# Mutational analysis of a minibinder against a ParE-like toxin

The target is a type II bacterial toxin-antitoxin system ParE-like toxin domain-containing protein from Gammaproteobacteria.

Target sequence: MSDEQNEIDVYESRRFTSALKKLSDSQLKIVEDEIDVIIKTPEIGVAKKGDLSHIRVHKFDVTNSQALLGYCWNETSIEIYLLS

Starting binder sequence: MSEEEREEREREIARLEAEIARLSRELIRIAREMGKEVLWLLFSIEEDGKEIAAGIRVIRAPRDGSKEAEERSEEFYRLAERFMDAFLRLEELE

Predicted complex (target, then binder):
């Protein structure tokens, strides 16, 4: 049985990578854990109003800072192959 | 804030909302044309009301690796960065 073509491809802007490098290890874990929650349950964020209602925002605390993840996706569900 | 300044801010908010709506729908269209499930996330973190870091990540699955898919992906990434810039600017004004 061949391994399949269900590989996950991730693009990061240089600004995203640089932003994460400014975080402590504990802050980074918080951010990545929240991203994982969104991947599994994208409906958890609050939809914006009006013409932007397909965009969701998830706000959360990262130690002494406030963080925001704004996100969109092209289906009602996301089946991201997380591996194993 | 003067009335003139408030009116200019409201016009900029409306412009950004229209731009964001257009960009996000185009991104959805491109993802569907590629036959991909795509999630794109912008991240912003602030301290004392000031943005200290921001960026965008695009997660795409399943991956097929064809040349056509890669060219569409590059177009997607360019538009996603424009989306991020407009979105972050709107968050500053709101």
């Amino acid at each position: 049985m061949s391994d399949e073509q269900n590989e996950i491809d991730v693009y990061e802007s240089r600004r995203f990578t640089s932003a994460l490098k400014k975080l402590s290890d504990s802050q980074l874990k918080i951010v990545e854990d929240e991203i994982d929650v969104i991947i599994k349950t994208p409906e958890i964020g609050v939809a914006k109003k009006g013409d932007l209602s397909h965009i969701r925002v998830h706000k959360f605390d990262v130690t002494n800072s406030q963080a925001l993840l704004g996100y969109c996706w092209n289906e009602t569900s996301i089946e991201i192959y997380l591996l194993s | 804030m003067s009335e003139e300044e408030r009116e200019e801010r409201e016009r900029e908010i409306a412009r950004l909302e229209a731009e964001i709506a257009r960009l996000s729908r185009e991104l959805i269209r491109i993802a569907r044309e590629m036959g991909k499930e795509v999630l794109w996330l912008l991240f912003s973190i602030e301290e004392d009301g000031k943005e200290i870091a921001a960026g965008i990540r695009v997660i795409r699955a399943p991956r097929d690796g064809s040349k056509e898919a890669e060219e569409r992906s590059e177009e997607f990434y360019r538009l996603a960065e424009r989306f991020m810039d407009a979105f972050l600017r709107l968050e500053e004004l709101e």

All structures here are computed, and every statement about binding rests on a prediction of the interface, with nothing measured.

## Step 1: I52W and Y77M

Mutating the binder with I52W and Y77M gives a predicted loss against the starting design. In the binder's second strand, I52 only grazes target K22 and S65, while the larger tryptophan rests against K22. In its second helix, methionine keeps the packing of Y77 on target Y11 but gives up the aromatic ring. Elsewhere, binder E17, W40 and I45 lose contact with target L52, W73 and V62, respectively. These losses may outweigh the new packing, though neither mutation can be singled out.

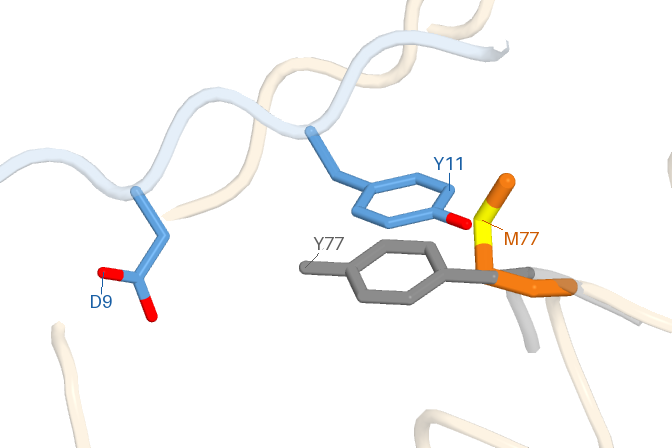
Y77M beside target D9 and Y11, with the old side chain gray, the new one orange and the target's residues blue. In every panel, a dashed line is a polar contact in that particular model; only those that persist from model to model count as bonds in the text.

## Step 2: R63H and F87T

The starting design with R63H and F87T is a far poorer predicted binder, and the complex cannot be modelled reliably. Binder R63, in a loop, originally forms a salt bridge with target D9, which a shorter, mostly neutral histidine is unlikely to sustain. Binder F87, in the second helix, lies against target K48, I55 and V57, a patch that small, polar threonine would cover poorly. Either change could contribute.

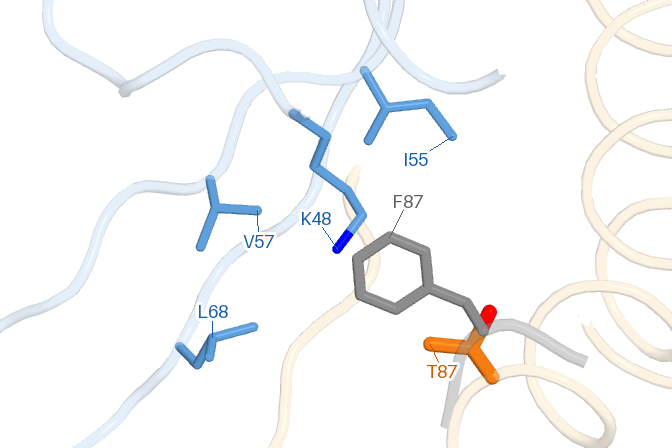
F87T with target K48, I55, V57 and L68.

## Step 3: R63H and Y77F

Pairing R63H with Y77F produces a predicted loss. The histidine gives up the salt bridge and only brushes target D9 and Y11. Phenylalanine lacks the tyrosine hydroxyl but packs more widely, on target Y11, E12 and S13, and binder I45 gains contact with target L23. The added packing apparently does not compensate for the polar groups removed. Because the complex still forms with H63, F87T is the likelier cause of the collapse in step 2.

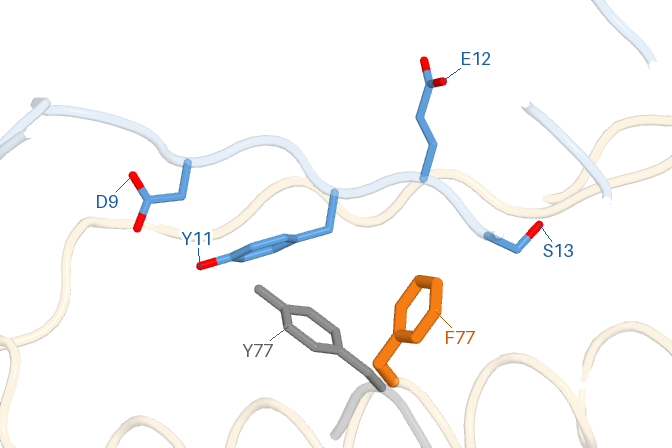
Y77F with target D9, Y11, E12 and S13.

## Step 4: R6E and L39A

R6E with L39A also makes a poorer predicted binder than the starting design. Position 6, in the binder's first helix, has no persistent target contact with either charge. Binder L39, in the first strand, sits against a hydrophobic cluster of target I39, Y71, W73 and I78, whereas alanine only skims C72, Y81 and L82. Nearby, binder K36, W40 and L41 lose contacts with target N74, W73 and I38, respectively. An underfilled cluster is the more plausible explanation, although the charge reversal is not tested alone.

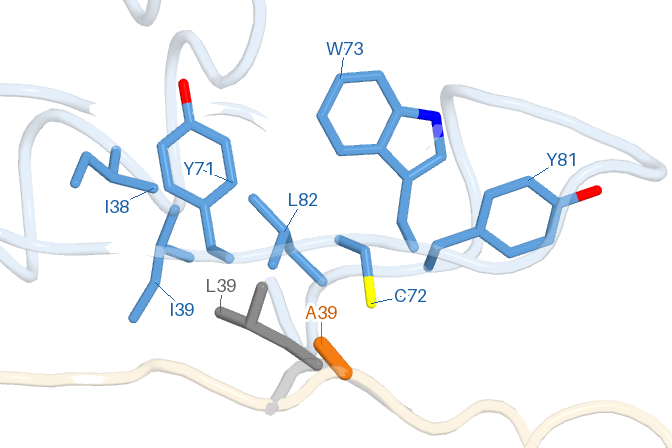
L39A with target I38, I39, Y71, C72, W73, Y81 and L82.

## Step 5: E37R and S66A

E37R and S66A bring a predicted gain, and both are carried forward in the best design so far. Binder E37, in the first strand, has only marginal contact with the target segment around E75. Arginine packs on E75 and replaces a negative charge near that acid with a positive one. Binder R63 also moves its salt bridge from target D9 to E75. Loop position 66 of the binder makes no steady target contact before or after, so better charge matching at position 37 is the likely, though unisolated, cause.

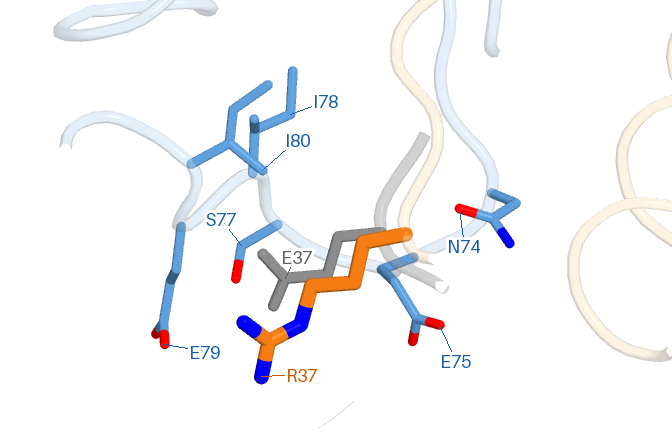
E37R with target N74, E75, S77, I78, E79 and I80.

## Step 6: L42V

The single mutation L42V yields a large predicted gain and joins the best design so far. Both residues maintain the backbone hydrogen bonding between the binder's first strand and target G70, but valine gives up leucine's packing on that glycine. Binder F87 now reaches target G70 and L68 while leaving K48. Binder A31 and W40 also lose their packing on target N74 and W73, respectively. The shorter side chain probably makes room for the F87 ring, and its β-branched shape suits a strand. A smaller residue can thus help by letting another fit.

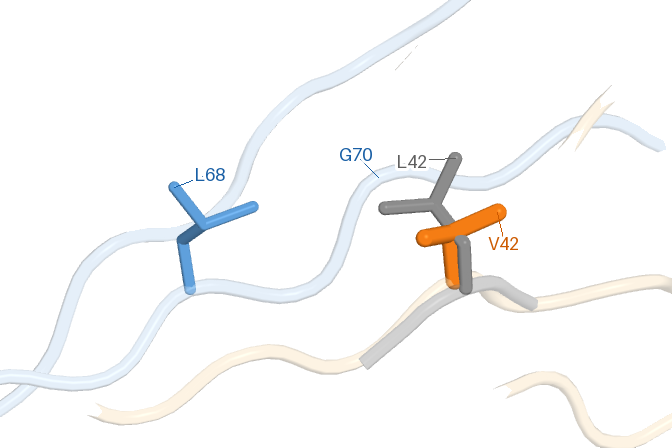
L42V with target L68 and G70.

## Step 7: L41I and R60L

With L41I and R60L, predicted binding is essentially unchanged, and neither is kept. Binder L41, in the first strand, packs on target I35, I38, L69 and Y71, of which isoleucine retains I38 and L69. In the binder's second strand, leucine preserves the backbone pairing of R60 with target D9 but loses the side-chain packing and salt bridge. Unless the two effects cancel, that salt bridge appears to matter little.

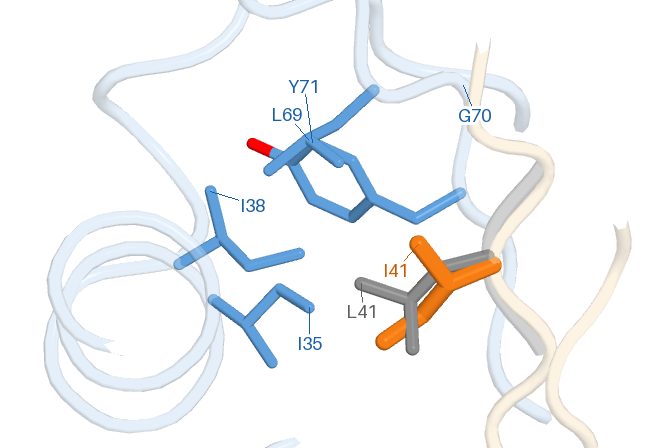
L41I with target I35, I38, L69, G70 and Y71.

## Step 8: V38P

V38P causes a large predicted loss. Binder V38 ties the first strand to target N74 through backbone hydrogen bonds, while proline makes no lasting contact. Proline has no amide hydrogen to donate and restricts the backbone, so it probably disrupts the strand pairing. Consistent with this, the damage spreads: binder K36 loses its hydrogen bond to target N74, L41 its packing on target L69, and R63 its salt bridge with target E75.

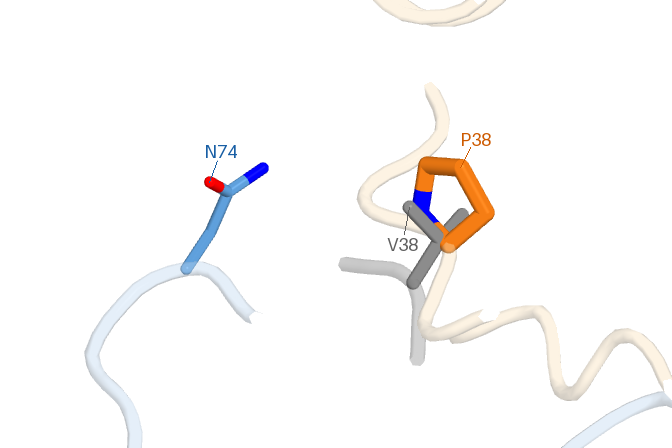
V38P with target N74.

## Step 9: A53G and E91Q

Introducing A53G and E91Q makes a better predicted binder, which becomes the best design so far. Both mutations reduce direct contact. Binder A53, in the second strand, packs on target A19, which glycine scarcely reaches. Binder E91, in the second helix, forms a salt bridge with target K48 and packs on L68, while glutamine has little contact with either. However, binder F43 gains packing on target L20, and binder Y77 gains a hydrogen bond to target D9. The binder may settle more closely overall, but the local contacts do not explain the gain or show which mutation provides it.

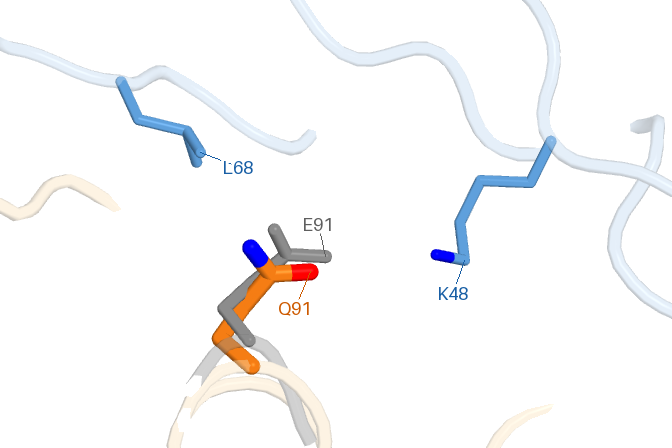
E91Q with target K48 and L68.

## Step 10: S44G and L88Q

A large predicted loss follows S44G and L88Q, with no dependable binding arrangement emerging. Binder S44 pairs its backbone with target L68, and glycine's flexibility may loosen this part of the first strand. Binder L88 has little contact with the target beyond grazing R15, but a polar replacement could disturb the packing of the binder's own second helix. The two possibilities cannot be separated.

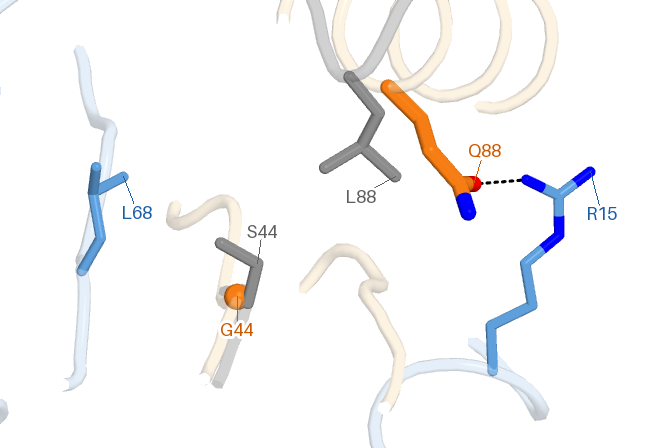
S44G and L88Q with target R15 and L68.

## Step 11: A31K and R60Q

A31K and R60Q leave predicted binding about level and are not retained. Position 31, in the binder's first helix, stays at the fringe of target N74 with either residue. Glutamine at position 60 keeps the backbone pairing with target D9 and exchanges the salt bridge for a hydrogen bond and packing. Other contacts trade off: for example, binder A61 gains target I8 while binder L39 loses target L82. Together with step 7, this suggests that the backbone at position 60 matters more than its charge.

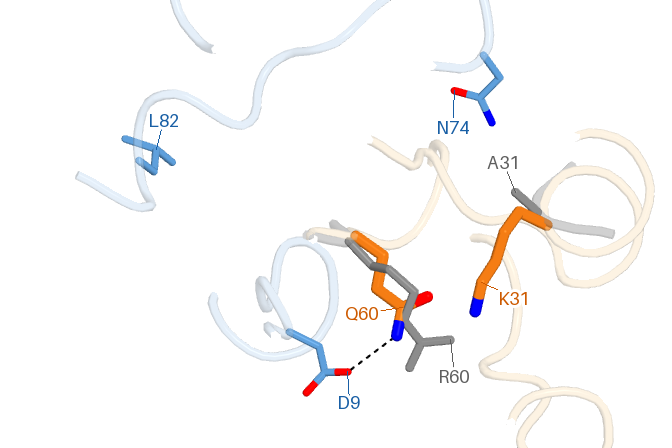
R60Q and A31K with target D9, N74 and L82.

## Step 12: G55A and I59L

G55A and I59L, both in the binder's second strand, result in a far poorer predicted binder. G55 lies lightly against target S13, R15 and F16, and the added methyl group packs on F16. Position 59 moves from target L82 to I8 and V10. The binder shifts on the target, and its L39, L41 and F43 lose packing on target L82, I38 and A19, respectively. The methyl may act as a wedge where only glycine fits, although the reshaped side chain at 59 could also drive the shift.

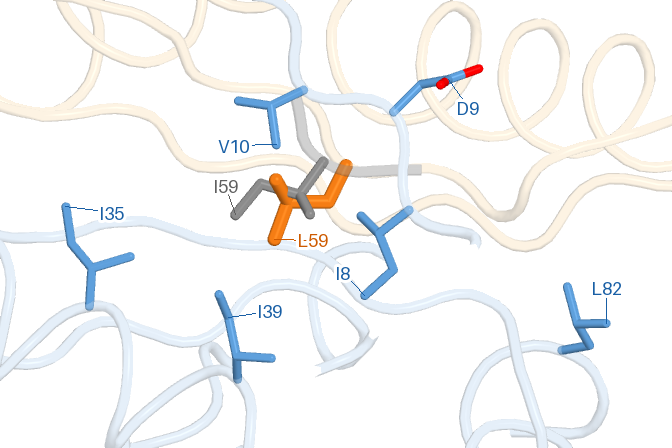
I59L with target I8, D9, V10, I35, I39 and L82.

## Step 13: F87V

On its own, F87V leads to a large predicted loss. The phenylalanine covers target V57, L68 and G70, whereas valine makes no stable target contact. Binder W40 regains target W73, but binder V38, L39 and L41 lose packing on target N74, L82 and I35, respectively. Since valine is also nonpolar, the position appears to need reach and bulk as well as hydrophobicity. This agrees with the threonine result in step 2.

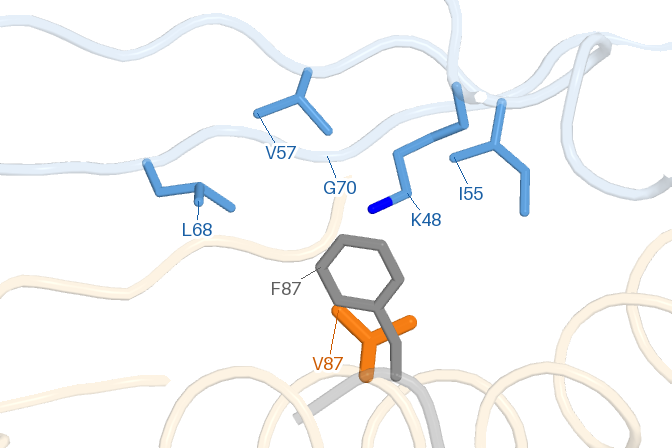
F87V with target K48, I55, V57, L68 and G70.

## Step 14: R57K

R57K is roughly neutral for predicted binding and is not adopted. Like arginine, lysine in the binder's second strand packs on target V10, E12 and F16 and forms a salt bridge with E12, but it loses the bridge to E32. A long, positive side chain seems sufficient. The packing that binder V38, L39 and L41 lose in step 13 disappears here too, which suggests that the loss in that step stems mainly from the missing ring.

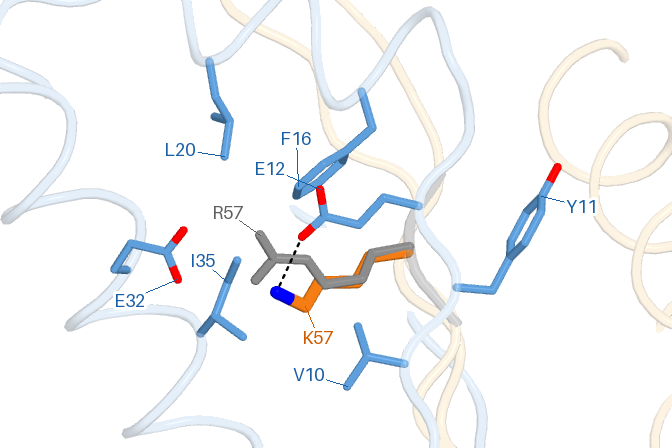
R57K with target V10, Y11, E12, F16, L20, E32 and I35.

## Step 15: F43Y and Y77E

F43Y combined with Y77E gives a large predicted loss. Binder F43, in the first strand, occupies a hydrophobic pocket of target F16, A19, L20, V31 and L69. Tyrosine hydrogen-bonds to the L20 backbone but no longer packs on L20 or V31. At binder position 77, glutamate hydrogen-bonds to target Y11, giving up the packing on that ring and the hydrogen bond to target D9. Despite some new packing elsewhere, binder K36, R37 and V38 lose contacts with target N74 and E75. A hydroxyl in a nonpolar pocket and an acid near D9 are both plausible liabilities.

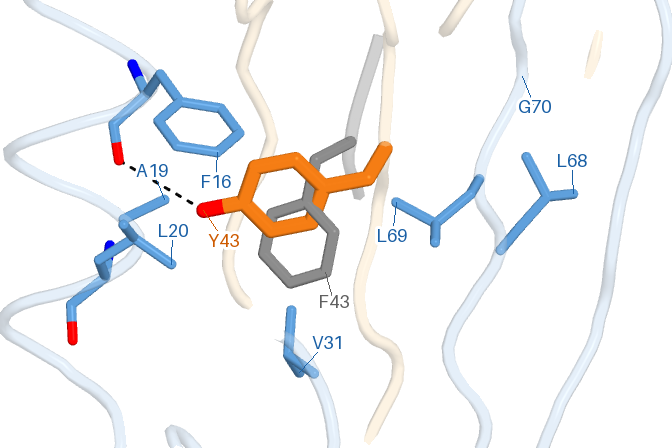
F43Y with target F16, A19, L20, V31, L68, L69 and G70.

## Step 16: I45S and A54Y

The design bearing I45S and A54Y is a far poorer predicted binder, with no trustworthy placement on the target. Binder I45, in the first strand, packs on target V62, S65 and A67, and serine would remove most of that nonpolar surface. Binder A54, in the second strand, sits just at the edge of target R15, F16 and A19, where tyrosine may be too bulky. Either a cavity or a clash could be responsible.

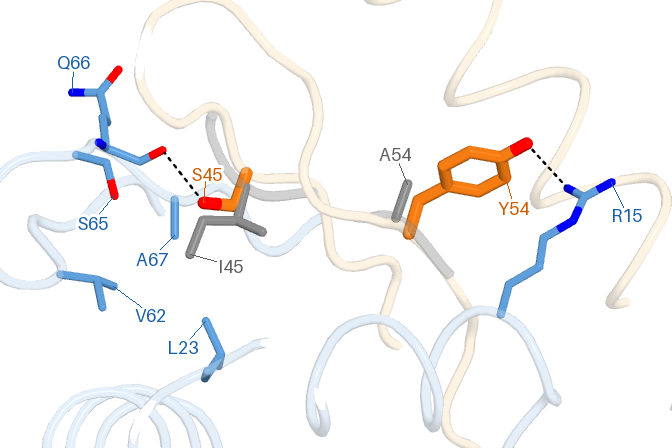
I45S and A54Y with target R15, L23, V62, S65, Q66 and A67.

## The resulting design

The best design overall comes from step 9 and carries E37R, L42V, A53G, S66A and E91Q. It is a far better predicted binder than the starting design, and its interface is modelled with confidence.

Final binder sequence: MSEEEREEREREIARLEAEIARLSRELIRIAREMGKRVLWLVFSIEEDGKEIGAGIRVIRAPRDGAKEAEERSEEFYRLAERFMDAFLRLQELE

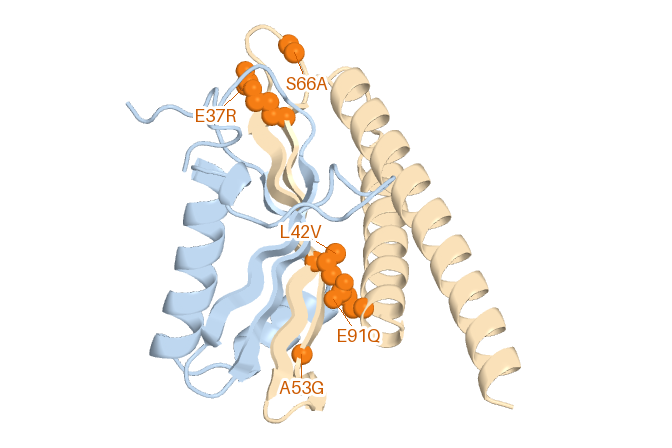
The whole final complex, with the target pale blue, the binder pale orange and the side chains that differ from the start as orange spheres.

## What the target wants from a binder

The predictions favor a binder that pairs two strands with the target's backbone. Binder positions 38, 40, 42, 44 and 46 run along target N74 to Q66, while 56, 58 and 60 run along target S13 to D9. Nonpolar binder side chains fill the adjoining surfaces: leucine at 39, leucine or isoleucine at 41, phenylalanine at 43 and isoleucine at 45. The clearest single-mutation evidence supports a compact valine at 42 and a large phenylalanine at 87, whose ring covers target V57, L68 and G70.

Among the polar contacts, the predictions favor positive binder residues at 37 and 63 near target E75, arginine or lysine at 57 near target E12, and tyrosine at 77 against target D9 and Y11. The binder's salt bridges from positions 60 and 91 appear dispensable.

The predictions argue most directly against proline at binder position 38 and a small side chain at 87. With less certainty, because the mutations come in pairs, they also disfavor glycine at 44, shortened side chains at 39 or 45, added polarity at 43 or 88, and extra bulk at 54 or 55, where the binder passes close to the target's helix.